Researcher: The target is a restriction endonuclease from the Terrabacteria group, one of the enzymes that cut DNA, though the sequence may cover only one domain of it.
Target sequence: MLNLHPQNAYQFYRAFILQSSQKKAKIYKTYGFTMQGSVSSKDWEVFAAILLNDRANSMGGADLMHYEVKSAVIGGNFEYQYHRHQGLTKLANDQAVDHIFVARNEAYTQIEVWLVPRVKLQTTFDRWLPELQKNYQTADRQRFRRSVTYSFVKTQGILLLNITAGKLAYAPTSIAPMD
The starting design is an antibody Fv, heavy-chain variable domain then light-chain: VH: DVQLQESGPSLVKPSQTLSLTCSVTGDSITNRYWSWIRKFPGNRLEYMGYVDTDGDTFYNPSLKSRISITRDTSKNQYYLDLNSVTTEDTATYYCANLDLDYWGQGTLVTVSA VL: DIVLTQSPATLSVTPGNSVSLSCRASQSIRYVLHWYQQKSHESPRLLIKYANLLQSGIPSRFSGSGSGTDFTLSINSVETEDFGMYFCQQSIRKNRTFGGGTKLEIK

The two are predicted to dock like this:
């Protein structure tokens, strides 16, 4: 059984994601900015860590001790970047953990949190590995970017949490064992 | 085309600070992560730490209270300071990039009274 | 820390013969294992990156294999210039660690 802490995660979301975004929205609109990108990747990492009772990974590698965390707009793509020099190491670490995907709307009032077990991503990473190895061997190797689609995440993932209109809509405290 | 050269004293007394300089040519020091490694008598290699492109550092936990890695971007140099040395710190010290494919020639530092 | 154990400690070989050097990790490092050669009075020289990626300028008689915890450096038809120390090194963690080395010497 995977144990979840949705109420604790919701308190962080309400205080530091929802309320923060609502406070910013009027000022952003006044000066012609959208809300896109106003919540940092670290906030999503902390949100996921609270939900899963995990911790930041002090040893290098994945974002958390047991998970990689990605976020995107609902219906969008979740991006993986493999930088010059460390990309093959990052890909090795991504293959060793399960992945958490946070999909949200522009206003941060709708949140979906998905778990995709690493075995479901193995074919994807197997395809990326030779492409990344080739990128290291050729010129123009600044960055290597790949993505996982929202459709793939919905098809292969397990929903852990759903927030609708800023309120918990699906918030189990445990999920059946992963295969 | 990247070249690294260690410089500093070859003899340091116990309890003093070991201070080494690595001079880098062929690239800007701000473009890469830069490392210090040492090789003890008996051929044991130890990774000591690095400084990243933003100037932030990682240190080997066994050295964390004694080690400092800094850089001077205007001189294209980075530095090792190792405090409170003992005879067990006698080693050949190397500077290198993070991927450890560019190495300096190494400098032997003896810690002796 | 991830411990890398190299064996044998010393390997005596007649030039022209082939050898294999072993590196074992205390936990899985997947493919993030690198091989170095160090001759007397020289700095370490990177031979193989990420278990099996032969570096530019390294003779094709060198090859690497393995994943997870067990890795091998192979030298096909050893030449006199190949004698020296060989080290494995992992970088899957920030704290990189080296194996204890294998000395390749003339029989």
């Amino acid at each position: 059984m995977l144990n979840l802490h949705p109420q604790n995660a919701y308190q962080f979301y309400r205080a530091f994601i929802l309320q923060s975004s609502q406070k910013k929205a009027k000022i952003y609109k006044t000066y012609g900015f959208t809300m896109q990108g106003s919540v940092s990747s670290k906030d999503w990492e902390v949100f996921a860590a609270i939900l899963l009772n995990d911790r930041a990974n002090s040893m290098g590698g994945a974002d958390l001790m047991h998970y990689e965390v990605k976020s995107a707009v609902i219906g969008g793509n979740f991006e993986y970047q493999y930088h010059r020099h460390q990309g093959l190491t990052k890909l090795a670490n991504d293959q060793a953990v399960d992945h958490i995907f946070v999909a949200r709307n522009e206003a941060y009032t709708q949140i979906e949190v998905w778990l995709v077990p690493r075995v479901k991503l193995q074919t994807t990473f197997d395809r990326w590995l030779p492409e990344l190895q080739k990128n290291y061997q050729t010129a123009d190797r600044q960055r290597f970017r790949r993505s996982v689609t929202y459709s793939f995440v919905k098809t292969q993932g397990i929903l852990l949490l759903n927030i609708t209109a800023g309120k918990l809509a699906y918030a189990p405290t445990s999920i059946a064992p992963m295969d | 085309d990247v070249q690294l050269q260690e410089s500093g004293p070859s003899l340091v007394k116990p309890s003093q600070t070991l201070s080494l300089t690595c001079s880098v040519t062929g690239d800007s020091i701000t473009n890469r992560y830069w490392s210090w490694i040492r090789k003890f008598p008996g051929n044991r290699l130890e990774y000591m730490g690095y400084v990243d492109t933003d100037g932030d550092t990682f240190y080997n936990p066994s050295l964390k209270s004694r080690i400092s890695i800094t850089r001077d971007t205007s001189k294209n140099q980075y530095y090792l300071d190792l405090n409170s040395v003992t005879t067990e710190d006698t080693a050949t010290y190397y500077c290198a990039n993070l991927d450890l494919d560019y190495w300096g020639q190494g400098t032997l530092v003896t810690v002796s009274a | 820390d991830i411990v890398l154990t190299q064996s044998p400690a010393t390997l005596s070989v007649t030039p022209g013969n082939s050898v294999s050097l072993s590196c074992r990790a205390s936990q899985s490092i997947r493919y993030v294992l690198h091989w170095y050669q160090q001759k007397s009075h020289e700095s370490p020289r990177l031979l193989i990156k990420y278990a099996n990626l032969l570096q530019s300028g390294i003779p094709s008689r060198f090859s690497g294999s393995g994943s997870g915890t067990d890795f091998t450096l192979s030298i096909n038809s050893v030449e006199t210039e190949d004698f020296g120390m060989y080290f494995c090194q992992q970088s899957i963690r920030k704290n990189r660690t080296f194996g204890g080395g294998t000395k390749l010497e003339i029989k």
Where on the target does it sit?

Modeller: On a helical face, mainly the stretch from Leu88 to Ala96, with Arg118 and Leu129 on other helices nearby. Loops flank it at Ser58 to Gly60 and at His85 and Gln86. Antibody residues are numbered sequentially along each chain. The structures are computed, and every verdict on binding comes from a model's estimate of the interface, not from a measurement.

Researcher: The first variant combines three light-chain mutations: Arg30 to Glu, Tyr50 to His and Leu53 to Ile. What happens?

Modeller: A large predicted loss, so the starting design remains the current lead. There, light-chain Arg30 lies against target Ala92 and Gln95 and hydrogen-bonds to Gln95, Tyr50 covers Leu88 and hydrogen-bonds to Thr89, and Leu53 only grazes Leu88 and Gln133. For the variant, the model finds no placement it trusts, so there are no new contacts to read. Glu30 reverses a charge and His50 is a smaller ring than Tyr, but the three effects can't be separated.

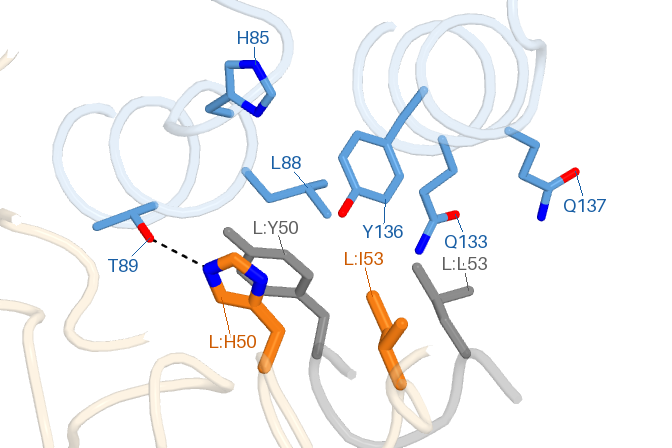
Light-chain Tyr50 to His and Leu53 to Ile near target Leu88, Thr89 and Gln133, with the old side chains gray, the new ones orange and the target's residues blue. The close-ups each come from a single predicted structure, whose polar contacts are dashed; the text follows the consensus of the predictions, so the two can differ.

Researcher: Next, heavy-chain Arg32 to Tyr with light-chain Ile92 to Val?

Modeller: The predicted effect is close to nil, and neither mutation is kept. Heavy-chain Arg32 sits near target Arg84, a pairing of like charges. Tyr32 removes that charge but makes no lasting contact of its own, which may be why nothing is gained. Light-chain Ile92 touches Thr89 and Asn93 only lightly; with Val there, the residue's backbone hydrogen-bonds to Asn93.

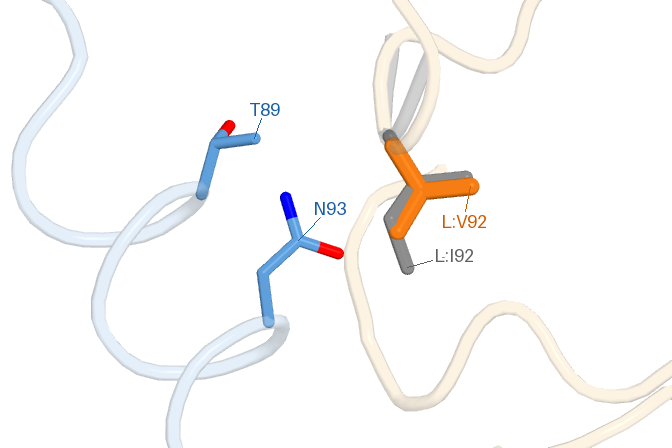
Light-chain Ile92 to Val beside target Thr89 and Asn93.

Researcher: And light-chain Tyr31 to Gly, Tyr50 to Ser and Leu53 to Phe together?

Modeller: This is expected to reduce affinity severely; the current lead stands. Its light-chain Tyr31 rests on target Leu88, Ala92 and Leu129 and hydrogen-bonds to the backbone of Leu88 and Ala92. Tyr50 covers Leu88 and Thr89. The variant again has no reliable placement. Gly and Ser probably leave too little side chain to replace two aromatic rings, though the share of each mutation, Phe53 included, is unknown.

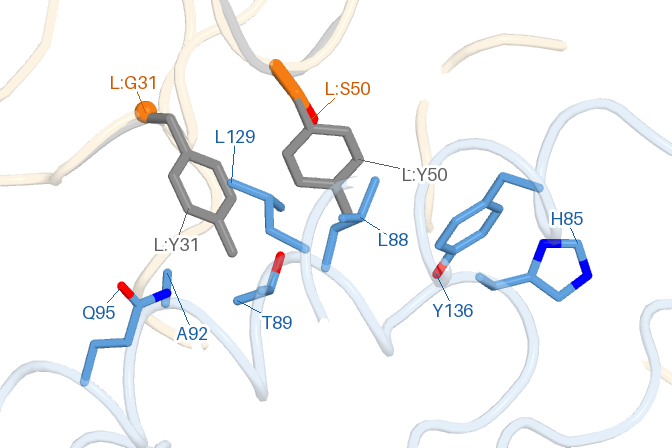
Light-chain Tyr31 to Gly and Tyr50 to Ser, laid onto the earlier design's pose, near target Leu88, Thr89, Ala92 and Leu129.

Researcher: What does heavy-chain Asp99 to Glu do by itself?

Modeller: It is computed to be favorable, and Glu99 enters the current lead. Asp99 both touches target His85 and hydrogen-bonds to it; Glu99 keeps the touch but not the hydrogen bond. Those contacts alone don't explain the gain. Both residues are acidic, so the negative charge is unchanged.

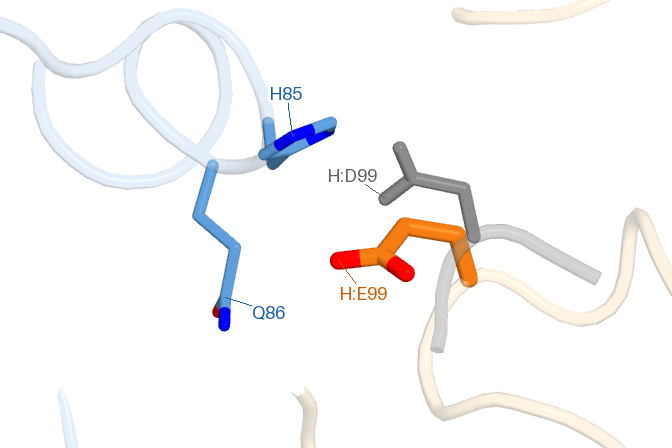
Heavy-chain Asp99 to Glu beside target His85 and Gln86.

Researcher: Then light-chain Tyr31 to Met with Ile92 to Tyr?

Modeller: Strongly unfavorable by prediction, so neither is adopted. In the current lead, Tyr31 still holds target Leu88, Ala92 and Leu129, while Ile92 lightly meets Thr89, Ala92 and Asn93. No trustworthy placement emerges for the variant. Met is nonpolar but has no hydroxyl, so it can't replace Tyr31's side-chain hydrogen bonds, one possible reason for the loss. Whether Tyr92 also hurts is unresolved.

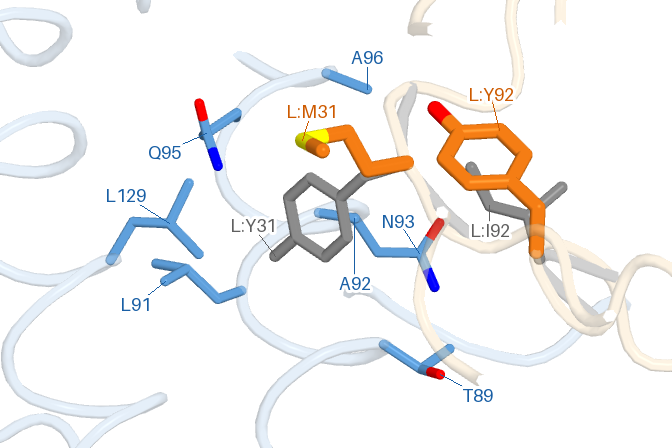
Light-chain Tyr31 to Met and Ile92 to Tyr, laid onto the earlier design's pose, near target Thr89, Ala92, Asn93 and Leu129.

Researcher: Light-chain Val32 to Thr is a single mutation. How does it fare?

Modeller: A large predicted loss, and here it belongs to one residue. Val32 rests against target Thr89 in the current lead, which is retained; with Thr32 the modelled placement is no longer dependable. The two side chains are similar in size, so the likelier problem is the polar hydroxyl that Thr brings to a snug, nonpolar contact.

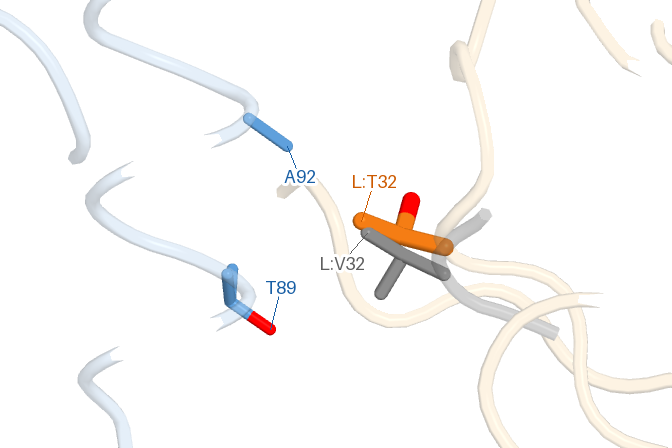
Light-chain Val32 to Thr near target Thr89 and Ala92.

Researcher: Does light-chain Arg30 to Lys, paired with Tyr31 to Met, do any better?

Modeller: No, the predicted effect is strongly negative, and the current lead is unchanged. Arg30 spans target Ala92 and Gln95 with a hydrogen bond to Gln95, and Tyr31 grips Leu88, Ala92 and Leu129. The variant yields no placement worth reading. Lys30 keeps the positive charge, so charge alone evidently doesn't rescue the pair, and Met31 again lacks the Tyr hydroxyl.

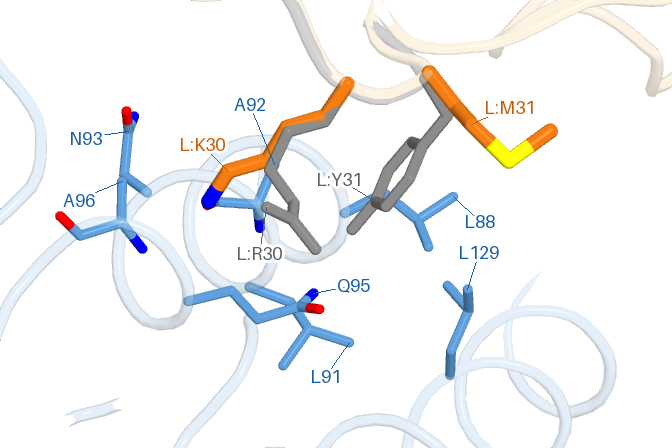
Light-chain Tyr31 to Met and Arg30 to Lys, laid onto the earlier design's pose, near target Leu88, Ala92, Gln95 and Leu129.

Researcher: Now heavy-chain Tyr33 to Asp with light-chain Ile92 to Phe?

Modeller: A predicted gain; both mutations join the current lead. Heavy-chain residue 33 has no lasting target contact before or after. Light-chain Ile92 merely skims Thr89, Ala92 and Asn93, whereas Phe92 settles firmly on Ala92 and Asn93. The larger aromatic side chain plausibly helps, but the pair was not split, so Phe92 can't take all the credit.

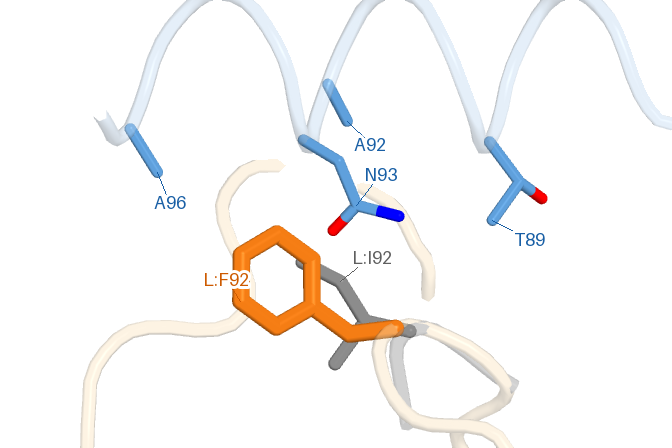
Light-chain Ile92 to Phe near target Thr89, Ala92, Asn93 and Ala96.

Researcher: What about light-chain Ser91 to Tyr and Arg93 to Val?

Modeller: Together they are computed to be unfavorable, and the current lead holds. Ser91 makes slight contact with target Thr89; Tyr91 adds only a slight one with Gln86. Arg93 lies firmly on Met59, while the shorter Val93 just reaches it. Heavy-chain Phe58 now covers Met59, yet that doesn't offset the loss. Val's small size may be part of the trouble.

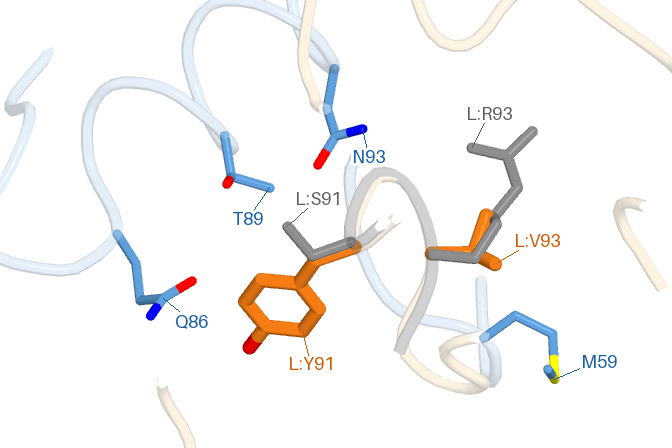
Light-chain Ser91 to Tyr and Arg93 to Val near target Met59, Gln86 and Thr89.

Researcher: Heavy-chain Asp54 to Ser, together with light-chain Arg30 to Tyr?

Modeller: The pair is expected to enhance affinity, so both are carried forward. Heavy-chain residue 54 has no steady contact in either form. Light-chain Arg30 meets target Ala92 and Gln95 and hydrogen-bonds to Gln95; Tyr30 covers those two plus Ala96 and hydrogen-bonds to Arg118 instead. An aromatic ring that is also polar seems to suit this mixed patch, though Ser54's share is untested.

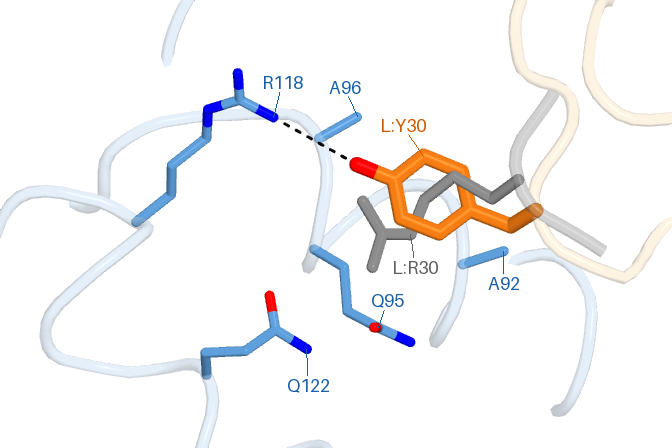
Light-chain Arg30 to Tyr near target Ala92, Gln95, Ala96 and Arg118.

Researcher: And light-chain Tyr31 to Gly with Tyr50 to Asp?

Modeller: A severe predicted loss; neither is accepted. The current lead relies on Tyr31 against Leu88, Ala92 and Leu129, and on Tyr50 against Leu88 and Thr89 with a hydrogen bond to Thr89. Without both rings, the model can't place the antibody with any assurance. Asp50 also puts a charge beside nonpolar Leu88, a likely handicap, but the two mutations remain entangled.

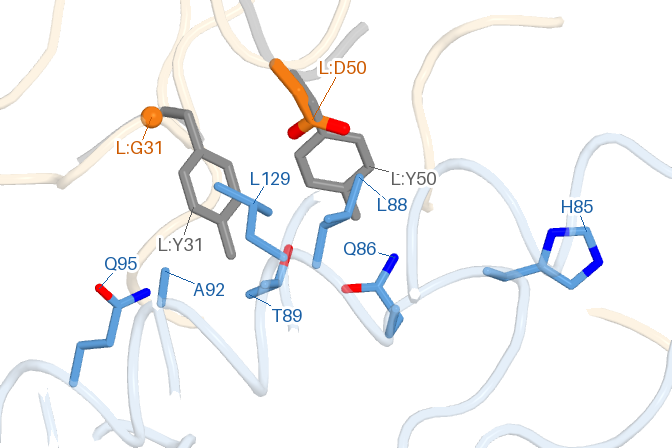
Light-chain Tyr31 to Gly and Tyr50 to Asp near target Leu88, Thr89, Ala92 and Leu129.

Researcher: What follows from heavy-chain Glu99 to Asp, light-chain Tyr30 to Arg and light-chain Gln55 to Asp?

Modeller: The predicted effect is negative, and the current lead keeps its residues. Heavy-chain Glu99 touches His85 and hydrogen-bonds to Gln86; Asp99 hydrogen-bonds to both. Light-chain Arg30 gives up Tyr30's contacts with Ala96 and Arg118, regaining the hydrogen bond to Gln95. Residue 55 meets nothing steadily either way, and light-chain Arg96 gains a hydrogen bond to Gln86. The smaller footprint at position 30 may weigh most, but that is unproven.

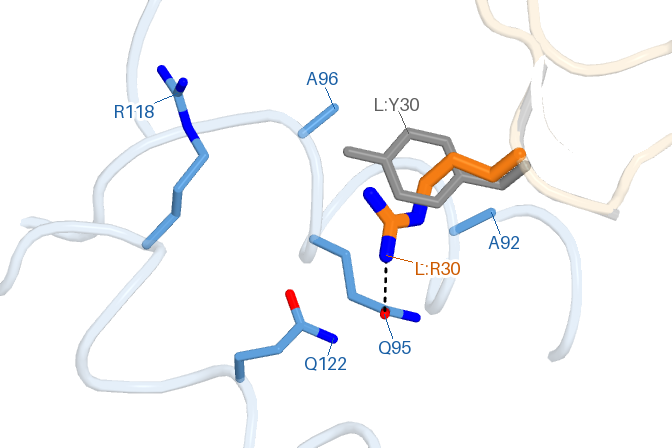
Light-chain Tyr30 to Arg near target Ala92, Gln95, Ala96 and Arg118.

Researcher: Heavy-chain Leu98 to Ser with light-chain Tyr30 to Pro?

Modeller: This is computed to be highly unfavorable, and the current lead survives. Light-chain Pro30 retains only Ala92 from Tyr30's set of Ala92, Gln95, Ala96 and Arg118. Heavy-chain Leu98 has a faint contact with Gln86 that Ser98 loses, and neighboring Glu99 drops its hydrogen bond to Gln86. Pro has no aromatic ring and no hydroxyl, which fits the lost contacts, but both chains changed at once.

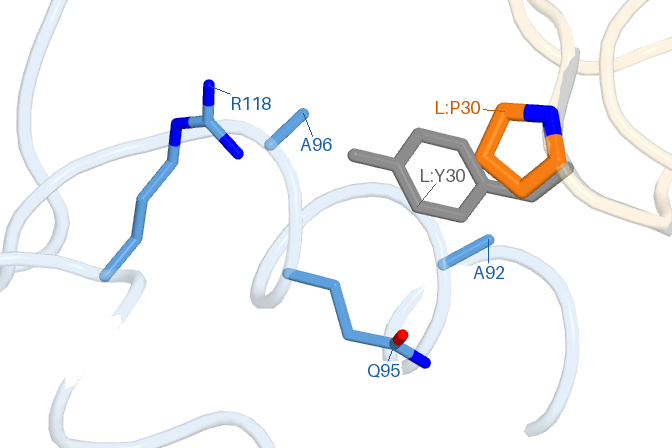
Light-chain Tyr30 to Pro near target Ala92, Gln95, Ala96 and Arg118.

Researcher: Heavy-chain Glu99 to Asp again, now with light-chain Arg93 to Met and Arg96 to Gly?

Modeller: A predicted gain, and all three enter the lead. Heavy-chain Asp99 hydrogen-bonds to His85 and Gln86, where Glu99 bonded only to Gln86 while resting on His85. Light-chain Met93 stays on target Met59, now joined by light-chain Asn95 and heavy-chain Phe58 and Pro61. Arg96 had only a faint contact with Gln86, and Gly96 has none. A nonpolar Met probably suits Met59, but no single mutation can claim the gain.

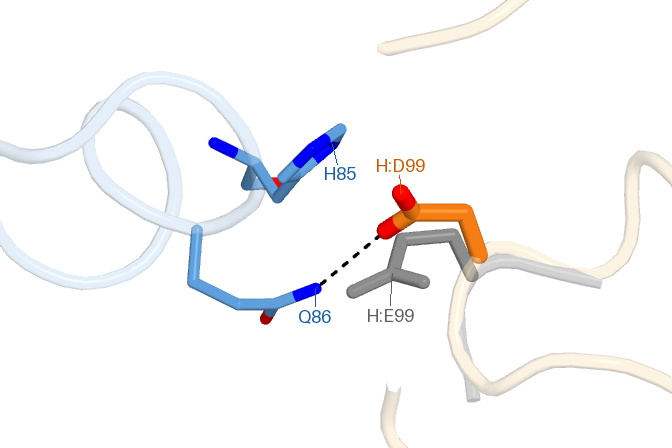
Heavy-chain Glu99 to Asp beside target His85 and Gln86.

Researcher: Which design is best overall, and how does it differ from the start?

Modeller: This latest one, with a large predicted gain over the start. It carries heavy-chain Asp33 and Ser54, and light-chain Tyr30, Phe92, Met93 and Gly96; heavy-chain residue 99 is back to its original Asp.
Final design: VH: DVQLQESGPSLVKPSQTLSLTCSVTGDSITNRDWSWIRKFPGNRLEYMGYVDTSGDTFYNPSLKSRISITRDTSKNQYYLDLNSVTTEDTATYYCANLDLDYWGQGTLVTVSA VL: DIVLTQSPATLSVTPGNSVSLSCRASQSIYYVLHWYQQKSHESPRLLIKYANLLQSGIPSRFSGSGSGTDFTLSINSVETEDFGMYFCQQSFMKNGTFGGGTKLEIK

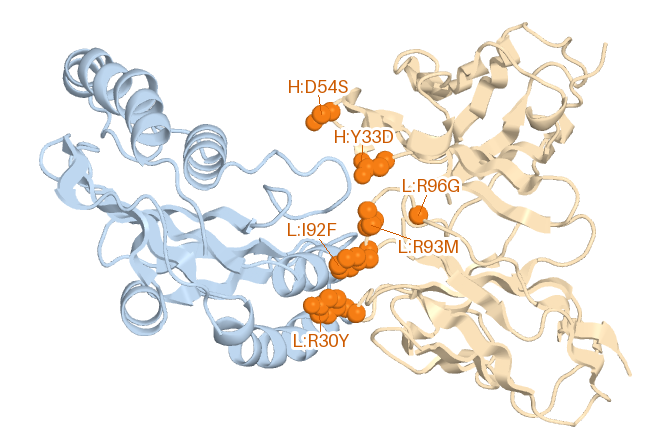
The whole final complex, target pale blue and binder pale orange, with side chains that differ from the start as orange spheres.

Researcher: So what does this target want from a binder?

Modeller: The predictions favor a light chain that lays aromatic side chains along the Leu88 to Ala96 helix. Tyr at 31 and 50 looks important: every replacement tried fails badly, though always in company. Tyr is also favored at 30, over Arg, and Phe at 92, both with the same caveat. Position 32 wants a small nonpolar residue, and its Thr result is the clearest warning against polarity, since it stands alone.

Around Met59, the predictions favor a long side chain at light-chain 93, with Met in the best design and the shorter Val in a losing pair. On the heavy chain, an acidic residue at 99 serves His85 and Gln86; Glu wins alone, yet Asp sits in the best design, so the choice seems to depend on its surroundings. Leu98 is best left nonpolar, though Ser was tried only alongside Pro30. Whether any of these designs truly binds is still unknown.